# Substitutions in an antibody Fv against a PIN family toxin

Our target is a putative bacterial toxin-antitoxin system toxin component of the PIN family.

Target sequence: MKVVIDTNVIISAALGSQTCSEVILIAIKNAQIIEPNIVSVELSRFCEKLERKQQSDDKIKKIKNFFAVFLSFCVLKNPKKILNLSTDKPDNLFLSLSLEENAVYVTGDKNALAFAKENKIKATSPVDFMKKNN

Starting Fv, with heavy (H:) and light (L:) chains each numbered sequentially: VH: EVQLVESGGGLVQPGGSLRLSCAASGFDLDSYVIHWVRQAPGKGLEWVGWIVDLLRADDYADSVKGRFTISADTSKNTAYLQMNSLRAEDTAVYYCARQFGQQMYWGQGTLVTVSS VL: DIQMTQSPSSLSASVGDRVTITCRASQDIVSGLAWYQQKPGKAPKLLIYSADKLESGVPSRFSGSGSGTDFTLTISSLQPEDFATYYCQQLGGRRLTFGQGTKVEIK

Modelled complex:
């Protein structure tokens, strides 16, 4: 099973979401996790935002550690073709990669789920992912 | 400087047990994937297993599952490989390795010899 | 588990030769492949990660290519220090596996 995981699912897991944390653990043990290179940029931007908001150093360190562990289990690849499926260009990278690799796109974004369905891209919410794989 | 130092190798009889240590310095062990990889004399590399202390998760090669256990003590910044029910084919140099993203950092290895 | 079949098992070449080593995965691993160099008595050294990314400090004569199931390591002009055993390793998915190795010998 190949999966592409939305950056927001990864961030939610790092912030303590039980559902998203379980999605990540199941994916690590049972799937090939494929991510476009921009995922690491988006995770870094999130950490920079937390630093600017002066969150505790311990909290930021734990989040960075979780991101580093997650990235260790990923295959990083950009899609060869970027389809204009959404006006949000980063979403197009994730959707295009999911289509190219015949992977399941895991996202809580209802618009992205509907968009994937319309374009025959396999997609599921974190909750529905857990129902199928738990 | 990032360092991994394996220790605890030696001669052990078939059916015996041995615990290897992987002492980490220059980084916090709990923030990385820690692998054990072995190499029998004159042979190729064989993955043994990994631990991720942060996720409280581990996995093992089928050849060692049920006999070997990986653990970590974050207060000592050290990972362990507990090897039970040792067989002659477990004779190898055992490496620990730290994974960060797509990159791996290796220790220098410790020799385990399983022989009568 | 994903099996990695590496070929050739050994080769002899002269300084300055172009050397190619191939690795085939039993399943699609996308670009989750690394190449290592190992000299006798030493730990493996990472050369290439993510199929085609050169590790810092590795000479540019080393290059990797491929995606999916078929991968190649190329040494564009073999140097005396390049004789070693080379391994591919898959890093995609649940468990790591290595190729059997390719021993590169100088004629």
């Amino acid at each position: 099973m190949k999966v592409v995981i939305d950056t927001n699912v990864i961030i939610s897991a790092a912030l303590g979401s039980q559902t998203c944390s379980e999605v990540i653990l199941i994916a690590i043990k049972n799937a090939q996790i494929i991510e476009p290179n921009i995922v690491s940029v988006e995770l870094s931007r999130f950490c920079e935002k937390l630093e600017r908001k002066q969150q505790s150093d311990d909290k930021i360190k734990k989040i960075k550690n979780f991101f580093a562990v997650f990235l260790s289990f990923c295959v990083l690849k950009n899609p060869k073709k970027i389809l204009n499926l959404s006006t949000d260009k980063p979403d197009n990278l994730f959707l295009s990669l999911s289509l190219e690799e015949n992977a399941v796109y895991v996202t809580g974004d209802k618009n992205a789920l509907a968009f994937a369905k319309e374009n025959k891209i396999k997609a599921t919410s974190p909750v529905d992912f857990m129902k199928k794989n738990n | 400087e990032v360092q991994l130092v394996e220790s605890g190798g030696g001669l052990v009889q078939p059916g015996g047990s041995l615990r290897l240590s992987c002492a980490a310095s220059g980084f916090d062990l709990d923030s990385y994937v820690i692998h054990w990889v072995r190499q029998a004399p004159g042979k190729g590399l064989e993955w043994v297993g990994w631990i991720v202390d942060l996720l409280r998760a581990d996995d093992y090669a089928d050849s060692v599952k049920g006999r070997f256990t990986i653990s970590a003590d974050t207060s000592k910044n050290t990972a362990y490989l507990q090897m039970n029910s040792l067989r002659a084919e477990d004779t190898a140099v055992y490496y620990c390795a730290r994974q960060f993203g797509q990159q791996m950092y290796w220790g220098q290895g410790t020799l385990v010899t399983v022989s009568s | 588990d994903i099996q990695m079949t590496q070929s050739p098992s050994s080769l002899s070449a002269s300084v300055g030769d172009r050397v190619t080593i191939t690795c085939r995965a039993s399943q699609d691993i996308v670009s989750g492949l690394a190449w290592y160099q190992q000299k006798p008595g030493k730990a493996p050294k990472l050369l290439i990660y993510s199929a085609d990314k050169l590790e810092s400090g590795v000479p540019s004569r080393f290059s990797g290519s491929g995606s999916g199931t078929d991968f190649t390591l190329t040494i564009s002009s073999l140097q005396p220090e390049d004789f070693a055993t080379y391994y591919c390793q898959q890093l995609g998915g649940r468990r790591l596996t290595f190729g059997q190795g390719t021993k590169v010998e100088i004629k």

The structures and binding effects that follow, however plausible, are computed and have not been measured.

1. We begin with H:F100Y, L:V30R and L:G93F together, and predicted binding is far weaker. In the starting design, H:Phe100 rests on the target's Ala68 (target residues carry no prefix), L:Gly93 grazes Gln32, and L:Val30 nestles among Ile34, Val75, Lys77 and Glu101. The mutant cannot be placed reliably on the target, so we have no new contacts to inspect. A long, positive arginine may fit poorly beside Lys77, but any of the substitutions could be responsible. The starting design remains the current lead.

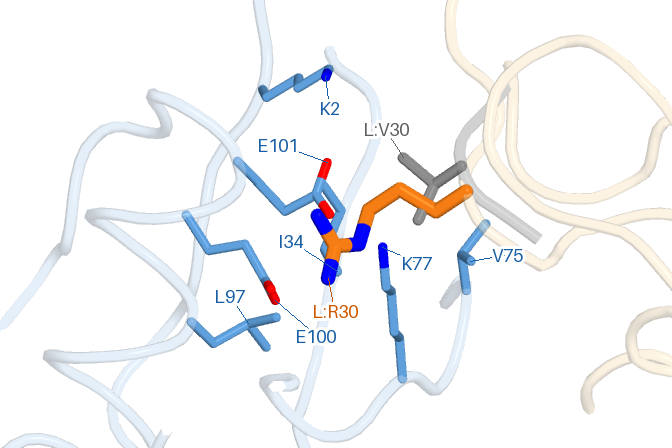
L:V30R laid onto the starting pose near Ile34, Val75, Lys77 and Glu101, with the old side chain gray, the new one orange and target residues blue. Throughout, dashed lines are the polar contacts of just the one model drawn; the text goes by what most predictions agree on, which may be fewer bonds.

2. Next come H:L54Q and H:L55V in CDR-H2, and predicted affinity falls sharply. In the current lead, H:Leu54 lies against Asn65 and Phe66, and H:Leu55 against Phe66 and Val69. The glutamine only skims that helix, while the shorter valine keeps just a faint contact with Leu25. The likely cost is lost hydrophobic burial around Phe66, though we cannot divide it between the substitutions. Neither is kept.

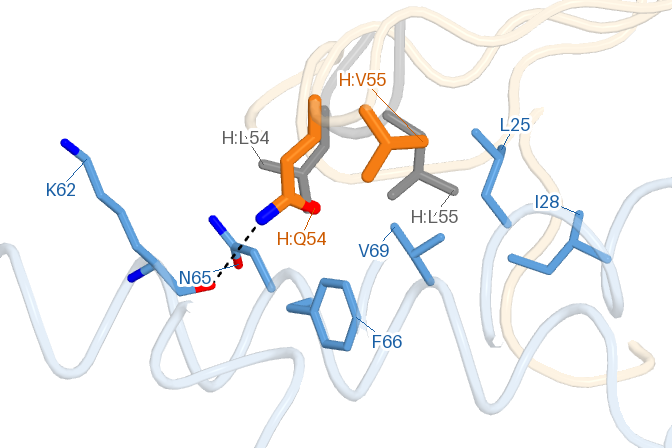
H:L54Q and H:L55V beside the target's Leu25, Asn65, Phe66 and Val69.

3. With H:L55F and H:G101L, predicted binding is stronger. H:Phe55 holds on to Phe66 and Val69 and also reaches Ile24 and Ile28, spanning nonpolar side chains from two helices. In CDR-H3, H:Leu101 keeps the backbone hydrogen bond that glycine makes to Ser72 and adds a side chain against Leu71. Both plausibly bury more hydrophobic surface while preserving what is already there. The pair goes forward as the current lead.

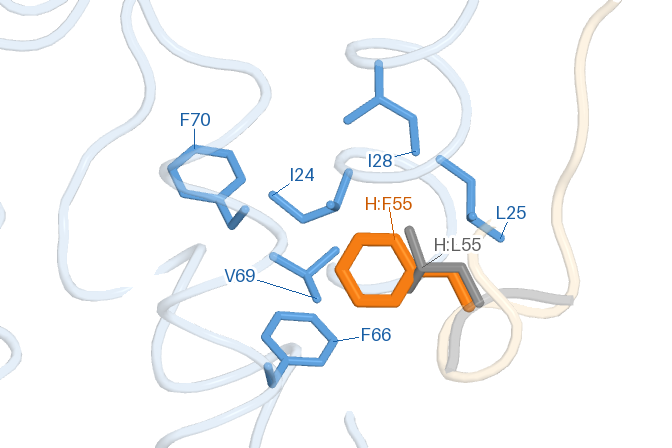
H:L55F among the target's Ile24, Ile28, Phe66 and Val69.

4. Now take H:F55V on its own: predicted affinity decreases. Valine touches Leu25 and Phe66 but gives up the ring's contacts with Ile24, Ile28 and Val69. Because this is a single substitution, we can read it fairly directly. Being hydrophobic seems insufficient here, and the side chain probably also needs enough length to cross the patch. H:Phe55 stays.

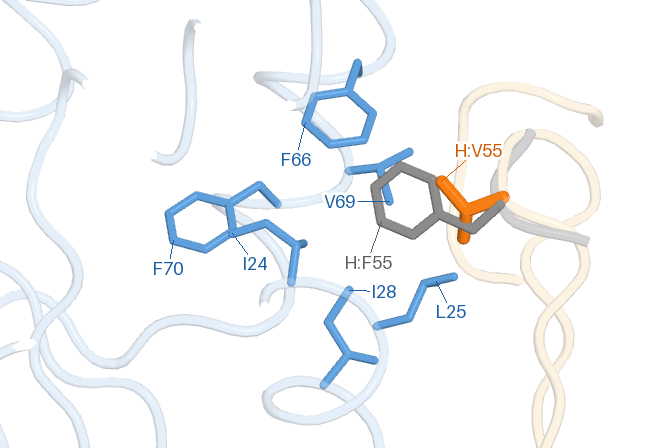
H:F55V with the target's Ile24, Leu25, Ile28, Phe66 and Val69.

5. This mutant combines H:D30E, H:A57L and L:L91R, and predicted affinity rises. Where H:Ala57 in CDR-H2 only brushes Leu25, leucine settles against Leu25, Ile28 and Lys29. Neither acid at heavy position 30 has a lasting target contact, and L:Arg91, like the leucine it replaces, hardly reaches Val75. Elsewhere, L:Val30 recovers contact with Glu101, H:Leu54 leaves Phe66, and the hydrogen bonds from H:Asp58 to Lys29 and from H:Gln102 to Leu71 disappear. The added packing by H:Leu57 is the most visible explanation, but no mutant isolates it. All three substitutions enter the current lead.

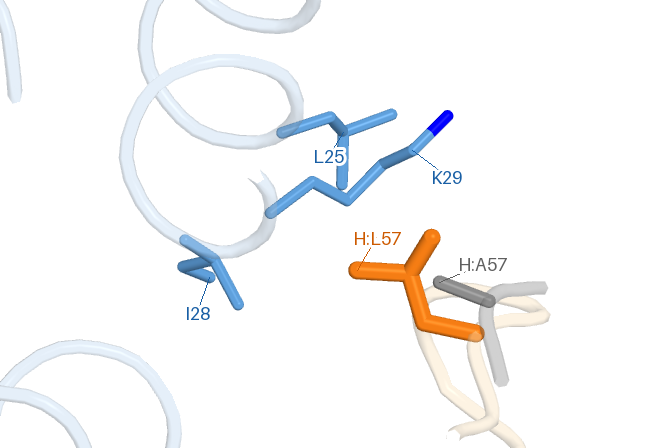
H:A57L next to the target's Leu25, Ile28 and Lys29.

6. Moving to CDR-L3, L:R94S increases predicted affinity. The arginine leans on Lys29 and hydrogen-bonds to its backbone. Serine instead bonds to the backbone of Ile28 and sits against Ile28 and Phe73. The neighboring heavy chain gains too: H:Trp50 picks up Ile28, H:Asp58 regains its backbone hydrogen bond to Lys29, and H:Asp59 meets that same lysine. A small hydroxyl side chain may let the surfaces close up, while also removing a positive charge from beside Lys29. We carry L:Ser94 forward.

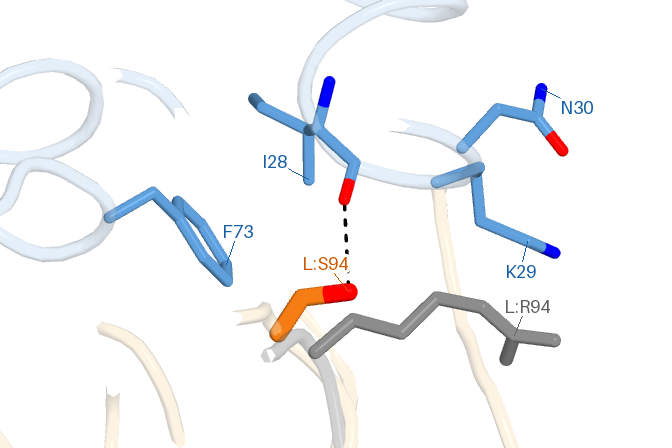
L:R94S with the target's Ile28, Lys29, Asn30 and Phe73.

7. Back in CDR-H2, H:F55M leaves predicted binding about the same. In the current lead the phenylalanine covers Leu25, Ile28, Phe66 and Val69, and methionine covers them all as well. H:Gln102 loses its hydrogen bond to the Cys74 backbone, with no evident net cost. Set beside the valine result, this suggests that reach and nonpolar bulk matter more than an aromatic ring. The current lead keeps phenylalanine.

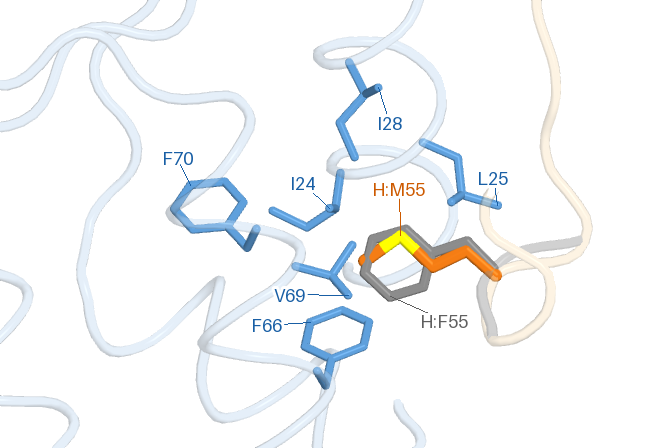
H:F55M among the target's Leu25, Ile28, Phe66 and Val69.

8. When H:V33Y, H:W50V and L:I29N arrive together, predicted affinity falls steeply. In the current lead, H:Val33 and H:Trp50 both press on Phe73, the tryptophan also meets Ile28, and L:Ile29 lies at the fringe of Gln32 and Val75. No dependable arrangement emerges for the mutant complex. Enlarging one partner of Phe73 while shrinking another may spoil the fit around that ring, although the light-chain change could contribute. We keep none of them.

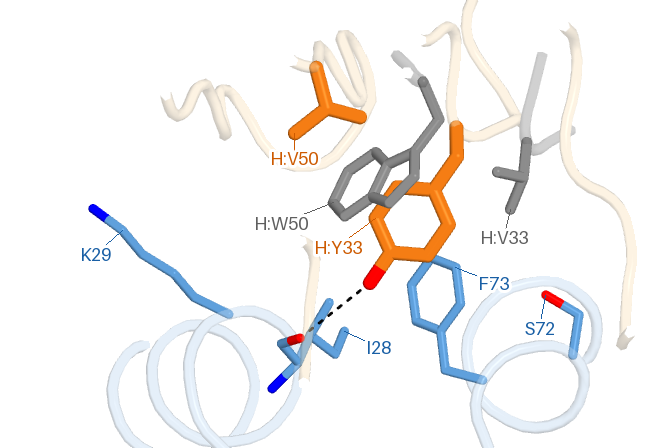
H:V33Y and H:W50V near the target's Ile28, Lys29, Ser72 and Phe73.

9. With H:F100W in CDR-H3, predicted affinity is essentially unchanged. The phenylalanine in the current lead makes only glancing contact with Ala68 and Ser72, whereas tryptophan rests more fully on Ala68. An alanine offers a large ring little surface to bury, which may be why the closer contact brings no clear benefit. H:Phe100 remains.

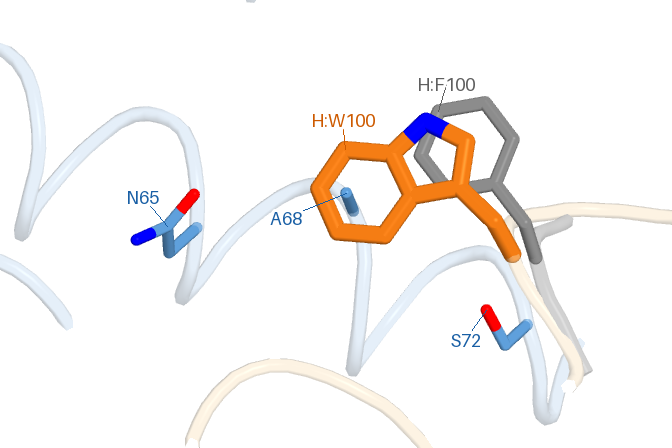
H:F100W beside the target's Asn65, Ala68 and Ser72.

10. The pair H:L54P and L:S94D gives weaker predicted binding. Proline loses the leucine's contact with Asn65 and finds no steady replacement. Aspartate still touches Phe73 but lacks the serine's packing and hydrogen bond with Ile28, and L:Val30 also slips away from Lys77. Proline restricts a loop's backbone, and a charged aspartate side chain cannot donate a hydrogen bond as serine can, so either could account for the loss. The current lead stands.

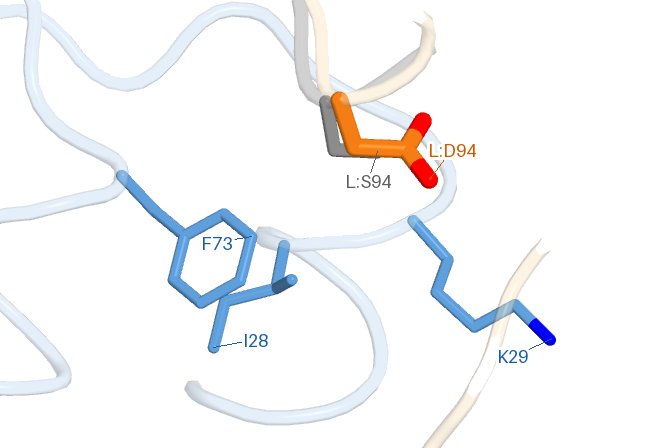
L:S94D with the target's Ile28, Lys29 and Phe73.

11. For H:V52A in CDR-H2, predicted affinity holds roughly steady. Valine contacts Val69 and Phe73, while alanine keeps only Phe73. Meanwhile H:Leu54 gains Phe66 and H:Phe55 gains Phe70, so the loop may be making up the lost packing through neighboring residues. The smaller side chain is tolerated, but we continue with H:Val52.

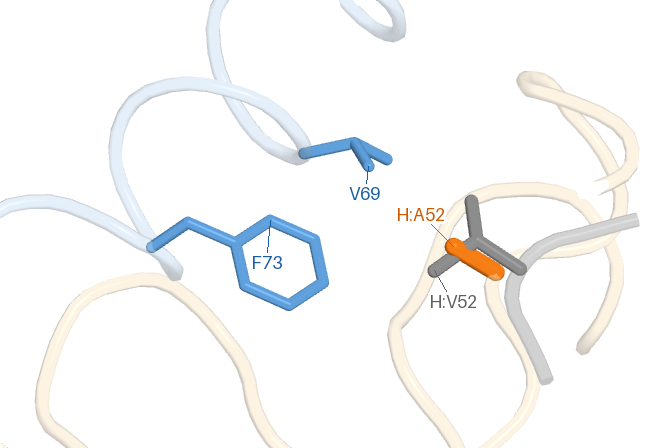
H:V52A facing the target's Val69 and Phe73.

12. Here we have H:F55V, H:L57I and L:V30N, and predicted binding is about level with the current lead. H:Val55 keeps Leu25 and Phe66 but loses Ile28 and Val69. H:Ile57 retains Ile28 and trades Lys29 for Leu25, while H:Leu54 gains Phe66. In CDR-L1, L:Asn30 stays against Val75 and exchanges the valine's other packing for hydrogen bonds to Gln32, Lys77 and Glu101. Since H:F55V alone lowers predicted affinity in an earlier lead, the other changes may be compensating, perhaps through the amide's fit to this polar edge. These substitutions are not carried forward.

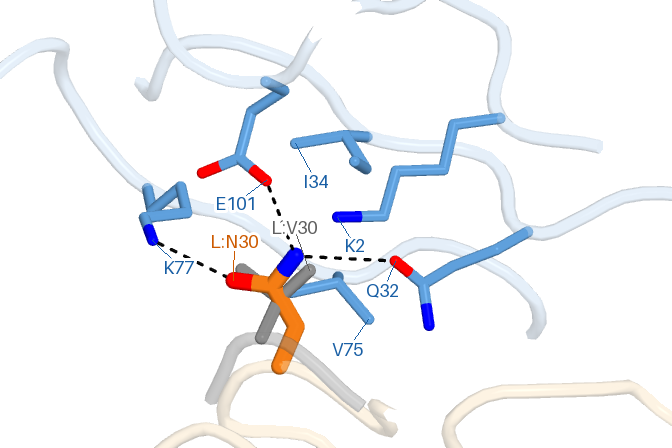
L:V30N among the target's Gln32, Val75, Lys77 and Glu101.

13. Combining H:F100L, L:I29D and L:G92K decreases predicted affinity. All three original residues touch the target only lightly. Afterwards, H:Leu100 just grazes Ser72, L:Lys92 has no persistent contact, and L:Asp29 forms hydrogen bonds with Gln32. But look at its neighbor: L:Asp28 loses both its salt bridge to Lys2 and its backbone hydrogen bond to Gln32. H:Leu101 also comes off Ala68. The new bonds apparently fail to repay these losses, and the current lead is unchanged.

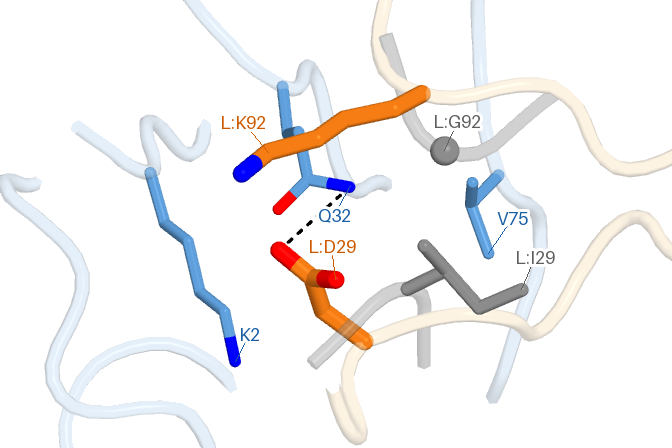
L:I29D and L:G92K near the target's Lys2, Gln32 and Val75.

14. With H:Q99W, L:D28E and L:I29Y, predicted binding is much weaker. H:Trp99 still hydrogen-bonds to the Ser72 backbone but lacks the glutamine's packing there. L:Glu28, despite having the same charge as aspartate, loses hold of Lys2 and Gln32, and L:Tyr29 merely brushes them. H:Leu57 gains Leu25, but H:Leu101 loses Ala68, H:Gln102 its bond to Cys74, and L:Val30 its contact with Ile34. The larger side chains may unsettle both CDR-H3 and CDR-L1, though we cannot single one out. This mutant is set aside.

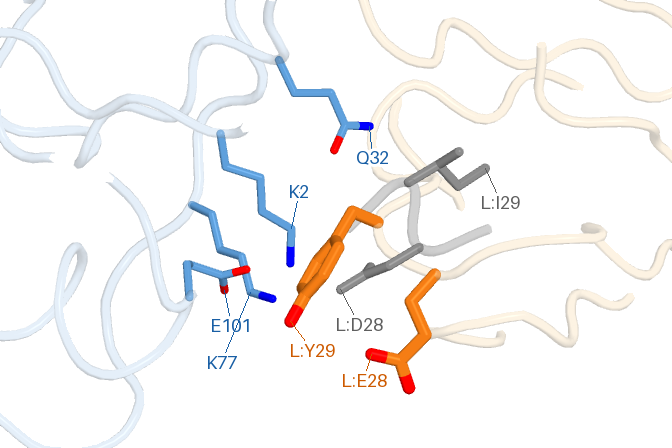
L:D28E and L:I29Y beside the target's Lys2, Gln32, Lys77 and Glu101.

The best design overall is therefore mutant 6, which carries H:D30E, H:L55F, H:A57L, H:G101L, L:L91R and L:R94S. Its predicted binding is far stronger than that of the starting Fv, and its interface is modelled with confidence.

Final sequence: VH: EVQLVESGGGLVQPGGSLRLSCAASGFDLESYVIHWVRQAPGKGLEWVGWIVDLFRLDDYADSVKGRFTISADTSKNTAYLQMNSLRAEDTAVYYCARQFLQQMYWGQGTLVTVSS VL: DIQMTQSPSSLSASVGDRVTITCRASQDIVSGLAWYQQKPGKAPKLLIYSADKLESGVPSRFSGSGSGTDFTLTISSLQPEDFATYYCQQRGGSRLTFGQGTKVEIK

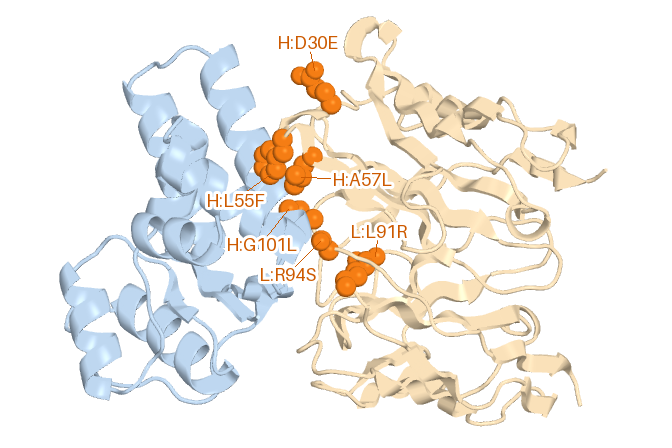
The whole final complex, with the target pale blue, the binder pale orange and the side chains that differ from the start as orange spheres.

So what does this target want from a binder? The predictions favor hydrophobic coverage of the helical surface formed by Leu25, Ile28, Phe66, Val69 and Phe73. Heavy position 55 does best with a long nonpolar side chain, phenylalanine or methionine. H:Val33 and H:Trp50 flank Phe73, and heavy position 52 accepts valine or alanine. Leucines at heavy positions 57 and 101 extend the coverage, although each is introduced only alongside other changes. At light position 94, the preference is for a small, neutral serine that can bond to the Ile28 backbone.

Around that surface, the favored design keeps its polar anchors: salt bridges from H:Asp28 to Lys61 and from L:Asp28 to Lys2, and hydrogen bonds from H:Ser31 to Asn65 and from H:Gln99 and H:Gln102 to the backbone of Ser72 and Cys74. Light position 30 suits a compact valine, or possibly asparagine, and heavy position 100 takes phenylalanine or tryptophan about equally well.

The predictions argue against shortening heavy position 55 to valine on its own. With less certainty, because the substitutions come in groups, they also disfavor glutamine or proline at heavy position 54, aspartate at light position 94, reshaping H:Val33 and H:Trp50 together, and bulky or charged changes in CDR-L1, especially those that cost L:Asp28 its hold on Lys2 and Gln32.